# Mutating a nanobody against a cyanobacterial glyoxalase-family protein

The surface this nanobody covers combines a loop, where a tryptophan and a leucine sit among acidic residues, with a largely hydrophobic patch of strands and adjoining loop. It belongs to a glyoxalase/bleomycin resistance protein/dioxygenase from Cyanophyceae.

Target: MHHVSIRTADIFRSIAFYGLLGFEVEERFTTGMTLACWLAGALGRIELIQIPEPKPAPDAWLDEHYTGYYHTSFLVDDVAATVERLAAAGVPVLLEPRPQQIGERTYMVAFIVDPDGLPIELLAAA

Starting nanobody: EVQLLESGGGLVQPGGSLRLSCAASGRIDSFFRMAWFRQAPGKERELVSEIFGSGYTRYADSVKGRFTISRDNSKNTLYLQMNSLKPEDTAVYYCNARPGPYDGGDNYWGQGTLVTVSS

In silico complex, binder last:
Amino acid sequence: MHHVSIRTADIFRSIAFYGLLGFEVEERFTTGMTLACWLAGALGRIELIQIPEPKPAPDAWLDEHYTGYYHTSFLVDDVAATVERLAAAGVPVLLEPRPQQIGERTYMVAFIVDPDGLPIELLAAA
Amino acid sequence: EVQLLESGGGLVQPGGSLRLSCAASGRIDSFFRMAWFRQAPGKERELVSEIFGSGYTRYADSVKGRFTISRDNSKNTLYLQMNSLKPEDTAVYYCNARPGPYDGGDNYWGQGTLVTVSS
């Protein structure tokens, strides 16, 4: 996978946020009259595209029958420590760290939100 | 199964206040998210305000500064305090609960309470 693409109201705010998750600016460019960049992480890239007249993202949990992209998930070494660090930096937490059975394995999970309200899962092997 | 019952709707003049309540049959402190939605005649249902299990809240731009979502876990009740009401706030208001982000997409809805803002 090369990247996931995210529309944002404020590309600099998003760059700073994803920096807290270990992403760094790899390339900057424009798409028409708007700013864009690729952020490189350990396992892939995020593309940010700043859009004019931004509107809130759709509610990911409103309708369980809605198909499409749901959330991103980032593998981290320690979910609780990561959440504590992100919360101290002002990142909203939606679900506090807890164990979660997924298939035959138990993971530590949490949910945070990016600057545009997009849900992000943090995951670690338990 | 979670059952939700809204109350507190009614007729109010512009500039007035109402407090909506949503009584839940389950423990609300364990839910991933609870929310208030509203639907005006001929319009799509829209998110008004939400509260997550962590206590984090969000509001639609149209109500920010005027509405306050809160919960009382001891009474298993969600509230919406609506101040400075406008005719545009006229709608049926629905309580919504989502027990978890993974629970097969379970969403529970109340039957709604009507709020009419009119002189």
């Amino acid at each position: 996978m090369h990247h996931v693409s995210i529309r944002t109201a404020d590309i600099f705010r998003s760059i700073a946020f994803y920096g807290l998750l270990g992403f760094e600016v790899e390339e900057r460019f424009t798409t028409g009259m708007t700013l864009a960049c690729w952020l490189a992480g350990a396992l892939g890239r995020i593309e940010l595209i700043q859009i004019p007249e931004p509107k809130p993202a759709p509610d990911a949990w409103l309708d369980e029958h809605y198909t499409g992209y749901y959330h991103t998930s980032f593998l981290v070494d320690d979910v609780a420590a990561t959440v504590e660090r992100l919360a101290a930096a002002g990142v909203p937490v939606l679900l506090e760290p807890r164990p979660q059975q997924i298939g035959e394995r138990t993971y530590m999970v949490a949910f945070i939100v990016d600057p545009d309200g997009l849900p992000i899962e943090l995951l670690a092997a338990a | 199964e979670v059952q939700l019952l809204e109350s507190g709707g009614g007729l109010v003049q512009p500039g007035g206040s109402l407090r909506l309540s949503c009584a839940a049959s389950g423990r609300i402190d364990s839910f991933f998210r609870m929310a208030w939605f509203r639907q005006a005649p001929g319009k799509e249902r829209e998110l008004v305000s939400e509260i997550f299990g962590s206590g984090y809240t969000r509001y639609a731009d149209s109500v920010k500064g005027r509405f306050t979502i809160s919960r009382d876990n001891s009474k298993n009740t969600l509230y919406l305090q609506m101040n400075s009401l406008k005719p545009e706030d006229t709608a049926v208001y629905y309580c919504n609960a989502r027990p978890g982000p993974y629970d097969g997409g379970d969403n529970y809805w109340g039957q709604g309470t009507l709020v009419t803002v009119s002189s």

All structures and binding outcomes here are computed, and none has been checked by experiment. Numbering runs sequentially along each chain and follows no antibody scheme. Each candidate is built on the running best, initially the starting nanobody, and compared with it.

## N107L

Binder N107, in CDR3, hydrogen-bonds to the backbone of target L62. With leucine there, predicted binding is equivalent to the running best.

The leucine only grazes target W61, L62 and E64, while binder S54 gains contacts with target V93 and L94. The original hydrogen bond seems dispensable, or else compensated. The running best is unchanged.

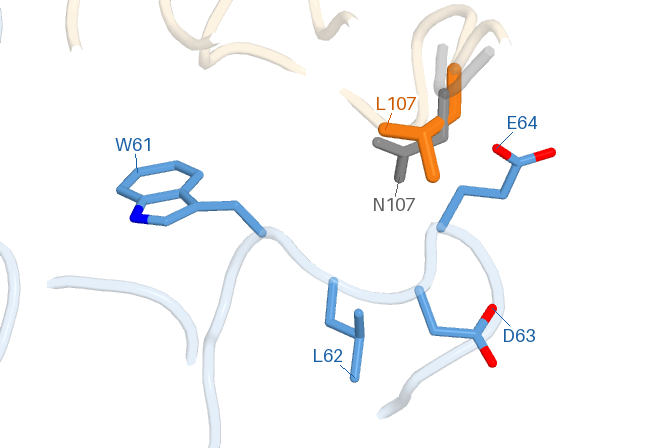
N107L beside target W61, L62, D63 and E64, with the old side chain gray, the new one orange and the target blue. These views use one predicted model apiece and draw its polar contacts as dashes; only those that persist from model to model count as bonds in the text.

## P101R

Binder P101, in CDR3, rests on target F111 and makes a backbone hydrogen bond to target Y70. The predicted effect of arginine is a reduction in binding.

It keeps the F111 contact and forms a salt bridge with target E121. However, the Y70 bond disappears, and neighboring binder Y102 stops packing against F111 and E121. Proline's rigid ring may help position that tyrosine, so proline stays.

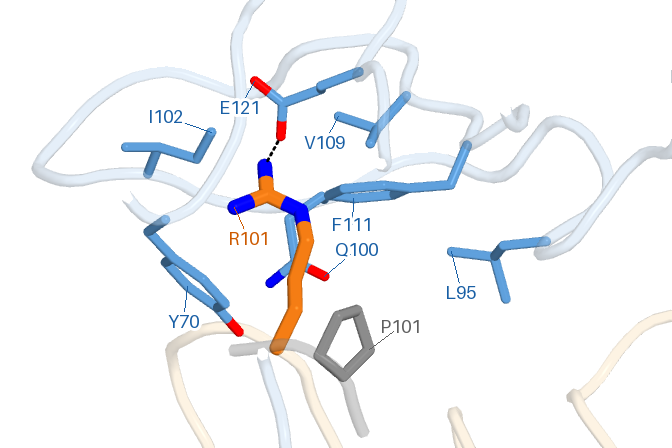
P101R with target residues including Y70, F111 and E121.

## N107S

Serine shortens binder N107, the hydrogen-bond partner of target L62's backbone. Per the model, binding moves neither up nor down.

The serine merely brushes target E64, and binder S54 again gains contacts with target V93 and L94. Position 107 apparently tolerates a small polar residue as well as a hydrophobic one. The mutation is not kept.

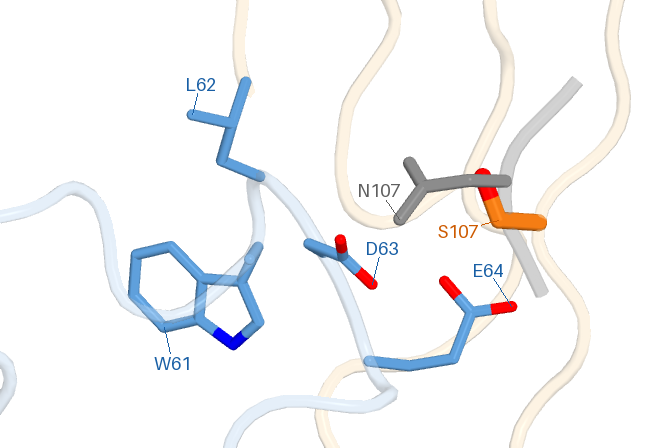
N107S next to target W61, L62, D63 and E64.

## Y56G

Binder Y56, in CDR2, lies against target P92 and L94, and glycine removes its side chain. Against the running best, the prediction is far worse.

The model cannot place this candidate on the target with confidence, so there are no new contacts to interpret. Losing the ring's hydrophobic cover is a plausible cause, and glycine may also loosen the loop. Tyrosine stays.

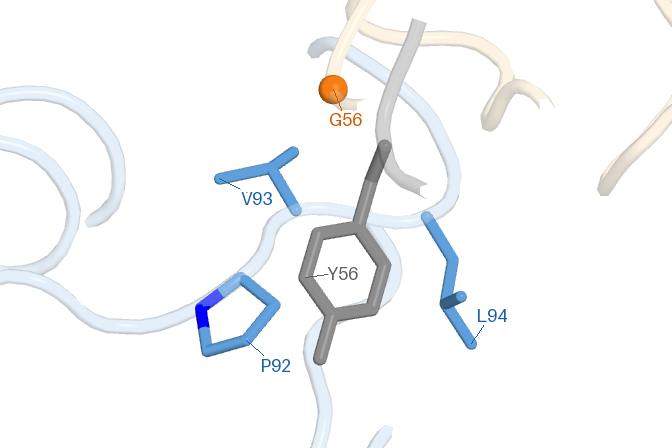
Y56G with target P92, V93 and L94.

## N107Y

Here an aromatic ring replaces binder N107 and its bond to the target L62 backbone. The effect on predicted binding is neutral.

Tyrosine hydrogen-bonds to the backbone of target W61 and packs against W61, D63 and E64, while binder F32 loses touch with target L94. With leucine, serine and tyrosine all level with asparagine, this position seems to matter little. N107 remains.

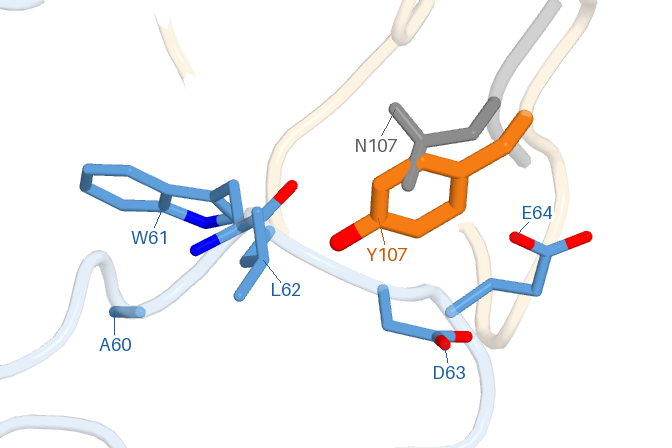
N107Y alongside the target loop from A60 to E64.

## S54T

Binder S54, in CDR2, hydrogen-bonds to the backbone of target V93 and touches L94. With threonine, modelled binding moves upward.

The hydrogen bond survives, and packing now extends across target V93, L94, L95 and E96. Threonine keeps serine's hydroxyl and adds a methyl group, which probably fits this mostly hydrophobic stretch more snugly. S54T joins the running best.

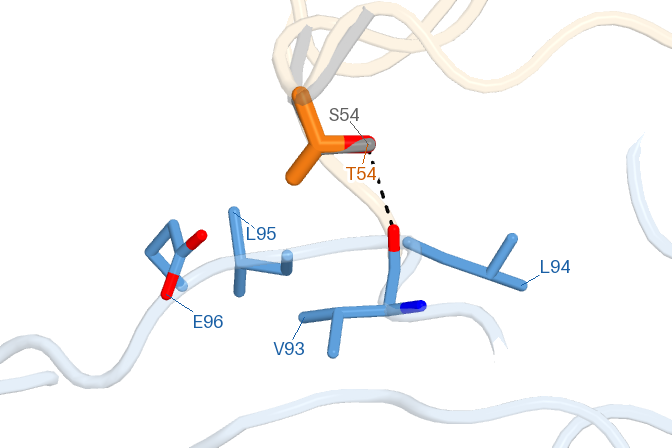
S54T against target V93, L94, L95 and E96.

## G105R

Binder G105, in CDR3, makes only glancing contact with target E64. Arginine versus the running best comes out as equivalent in the prediction.

Despite the acidic residue nearby, arginine finds no stable partner on the target. It probably points into solvent, where its charge contributes little. Glycine is retained.

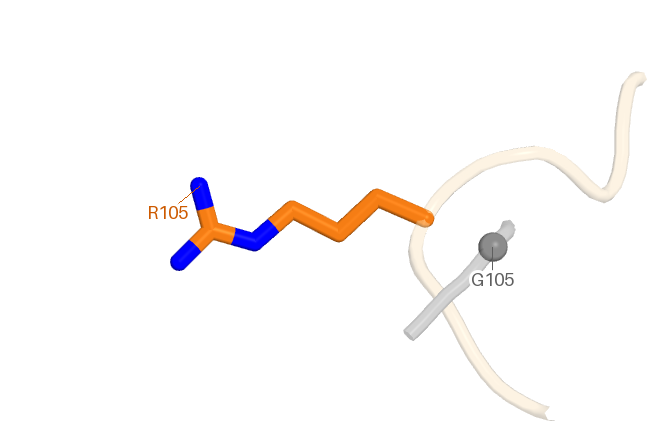
G105R, with no target residue near enough to be drawn.

## T54N

Binder T54 bonds to the target V93 backbone and packs along V93 through E96. Asparagine's computed effect is weaker binding.

It keeps the backbone bond and adds one to target E96, but the packing is gone, as is a bond from binder R58 to the backbone of target G117. Taken with serine, this suggests that threonine's advantage is its close nonpolar fit. T54 stays.

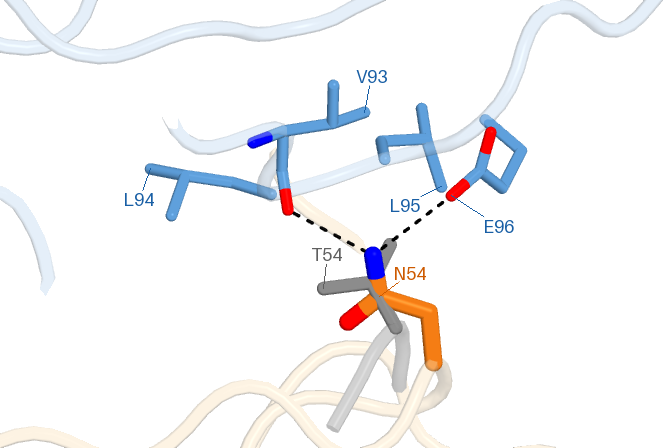
T54N with target V93, L94, L95 and E96.

## D103E

Binder D103, in CDR3, packs against target Y70, and glutamate extends it by one methylene. Per the model, binding goes up.

The glutamate itself only skims target E64. Binder D106 gains hydrogen bonds to target E64 and H65, while binder R58 loses its bond to target G117. A shift in CDR3 may be responsible, but the contacts offer no clear explanation. D103E is carried forward.

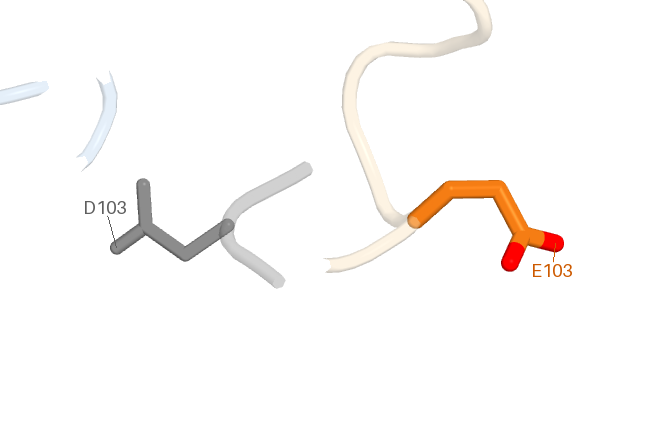
D103E, with the old binder laid onto the new pose and no target residue close enough to draw.

## F52Y and G100D

Binder F52, in CDR2, packs against target W61 and L94, while binder G100, in CDR3, has no lasting target contact. For the pair against the running best, predicted binding is better.

Y52 keeps the packing and adds a hydrogen bond to W61, and D100 forms a salt bridge with target R98. Binder Y56 also reaches target V113, though binder D106 loses its recent hydrogen bonds. Both mutations plausibly add a polar contact at little cost, but neither is tested alone, so the credit cannot be divided. Both enter the running best.

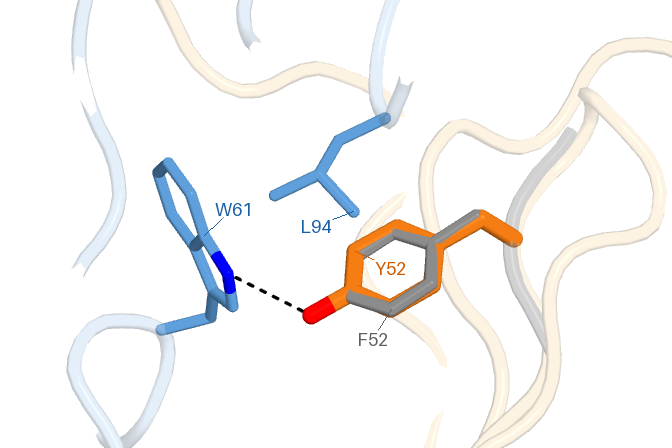
The F52Y half of the pair, with target W61 and L94.

## Y56D

Binder Y56 now covers target P92, L94 and V113. The expected effect of aspartate is a drop in binding.

It still touches P92 and hydrogen-bonds to the target V93 backbone, but no longer packs against L94 or V113. Several CDR3 contacts also rearrange. As with glycine, the likely problem is that a hydrophobic patch loses the ring covering it. Y56 is retained.

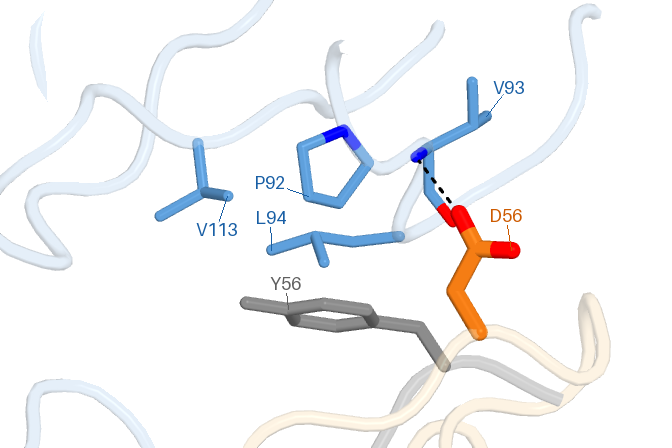
Y56D near target P92, V93, L94 and V113.

## Y102A

Binder Y102, in CDR3, packs against target Q100, V109, F111 and E121, and hydrogen-bonds to E121. With alanine, modelled binding moves downward.

Only the Q100 contact remains, and binder P101 also comes off F111. New CDR3 contacts with target E64 and H65 do not make up for it. A methyl group presumably cannot span these strands as the ring does, so the mutation is dropped.

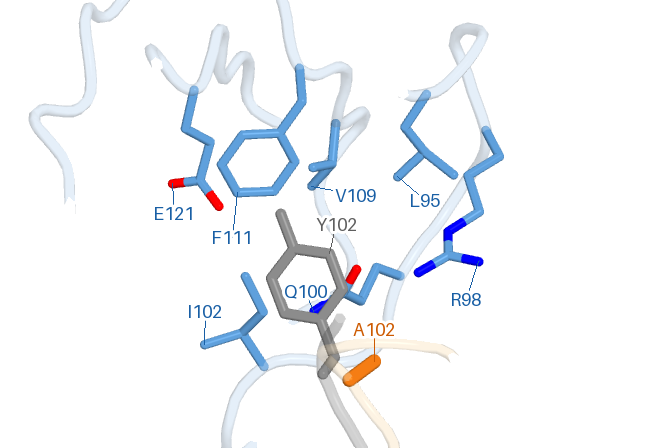
Y102A with target residues including Q100, V109, F111 and E121.

## R33Y

Binder R33, in CDR1, forms a salt bridge with target D59 and lies against W61. Tyrosine versus the running best is predicted to be worse.

The ring still packs on W61, but the salt bridge is lost. Binder R98 and N107 also lose their bonds to the W61 backbone, and binder W109 leaves target L62. Arginine may therefore support a wider network around this loop. R33 stays.

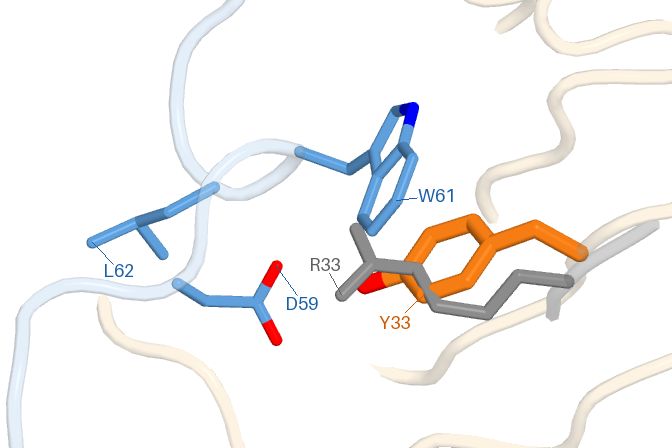
R33Y beside target D59, W61 and L62.

## Y102Q and G105Y

Binder Y102 spans target Q100, V109, F111 and E121, with a hydrogen bond to E121, while binder G105 just grazes target E64. Together, these mutations have the predicted effect of reducing binding.

Q102 keeps the Q100 contact and the E121 bond but gives up the rest of the packing. Y105 touches E64 as lightly as glycine does. The missing ring at 102 is the likelier cause, though this pair alone cannot establish that. Neither mutation is kept.

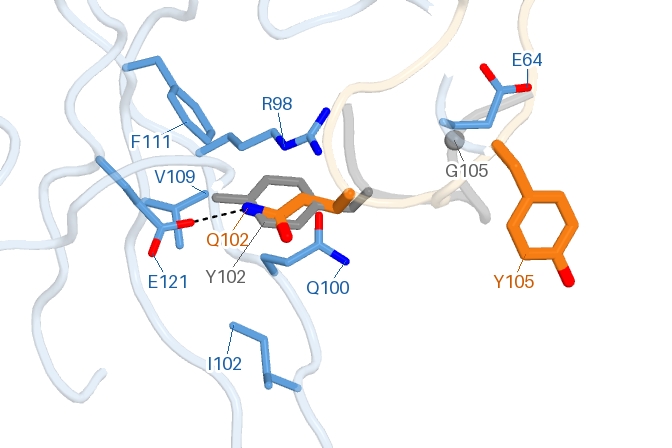
Y102Q and G105Y with target residues including E64, Q100, F111 and E121.

## Y102Q

Glutamine alone now replaces binder Y102, the residue that bonds to target E121 and covers Q100, V109 and F111. Per the model, binding falls.

Q102 packs only against Q100, and binder P101 and Y56 lose target F111 and V113, respectively. So Y102Q is enough to lower the prediction without G105Y. Since the paired candidate also falls despite keeping the E121 bond, the ring's packing looks important in its own right. Tyrosine remains.

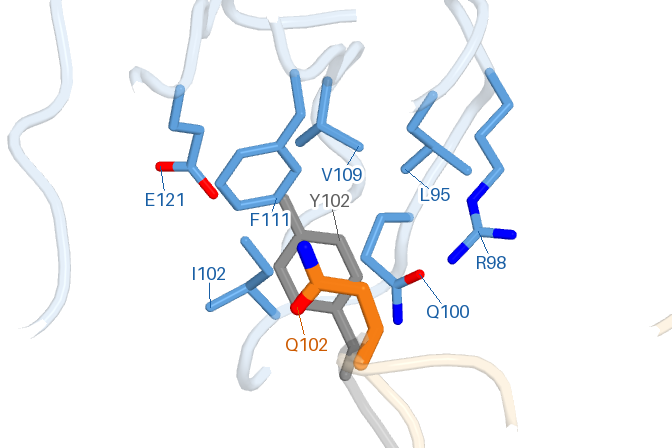
Y102Q among target residues including Q100, V109, F111 and E121.

## R33K

Lysine preserves the positive charge of binder R33, which pairs with target D59 and packs against W61. Against the running best, computed binding is worse.

K33 keeps both contacts, yet binder Y52 and R98 lose their hydrogen bonds to W61, and binder W109 loses target L62. Tyrosine causes similar losses, which suggests that charge alone is not enough and that arginine's flat guanidinium group helps organize its neighbors. R33 is kept.

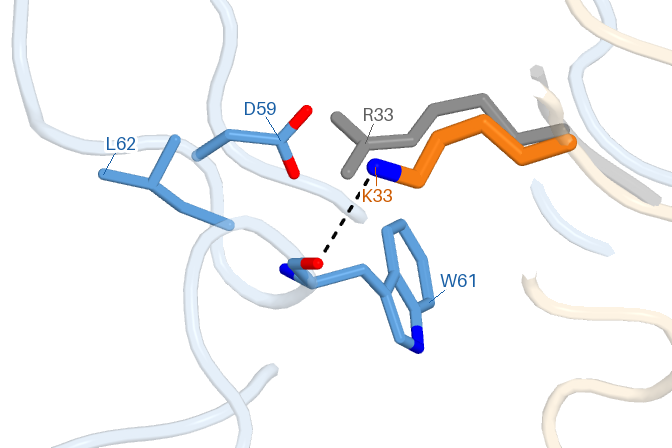
R33K with target D59, W61 and L62.

## What this target wants from a binder

The best design overall carries F52Y, S54T, G100D and D103E. Its predicted binding is far better than the starting nanobody's, and its interface is modelled with confidence.

Final nanobody: EVQLLESGGGLVQPGGSLRLSCAASGRIDSFFRMAWFRQAPGKERELVSEIYGTGYTRYADSVKGRFTISRDNSKNTLYLQMNSLKPEDTAVYYCNARPDPYEGGDNYWGQGTLVTVSS

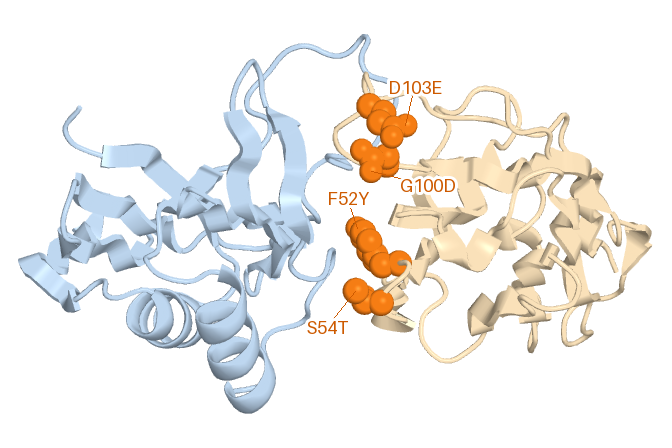
The whole final complex, with the target pale blue, the binder pale orange and the side chains that differ from the start as orange spheres.

The predictions favor aromatic cover on the hydrophobic surfaces: binder Y56 over target P92, L94 and V113, and binder Y102 over target V109 and F111, with a hydrogen bond to E121. Beside these, they favor threonine at binder 54, combining a bond to the target backbone with close packing, and proline over arginine at binder 101.

At the acidic loop, they favor arginine at binder 33, against target D59 and W61. Binder F32 and R98 also pack on W61, and framework F37 and W109 touch target L62, though none of these four is varied. Binder Y52 and D100, bonding to target W61 and R98 respectively, are favored as a pair, and E103 is favored for unclear reasons. Binder 107 looks permissive, and binder 105 tolerates arginine.

The predictions argue against shrinking the tyrosines at binder 56 and 102, assuming lysine can stand in for R33, and trading established packing for a new hydrogen bond or salt bridge, as T54N, Y56D and P101R all do.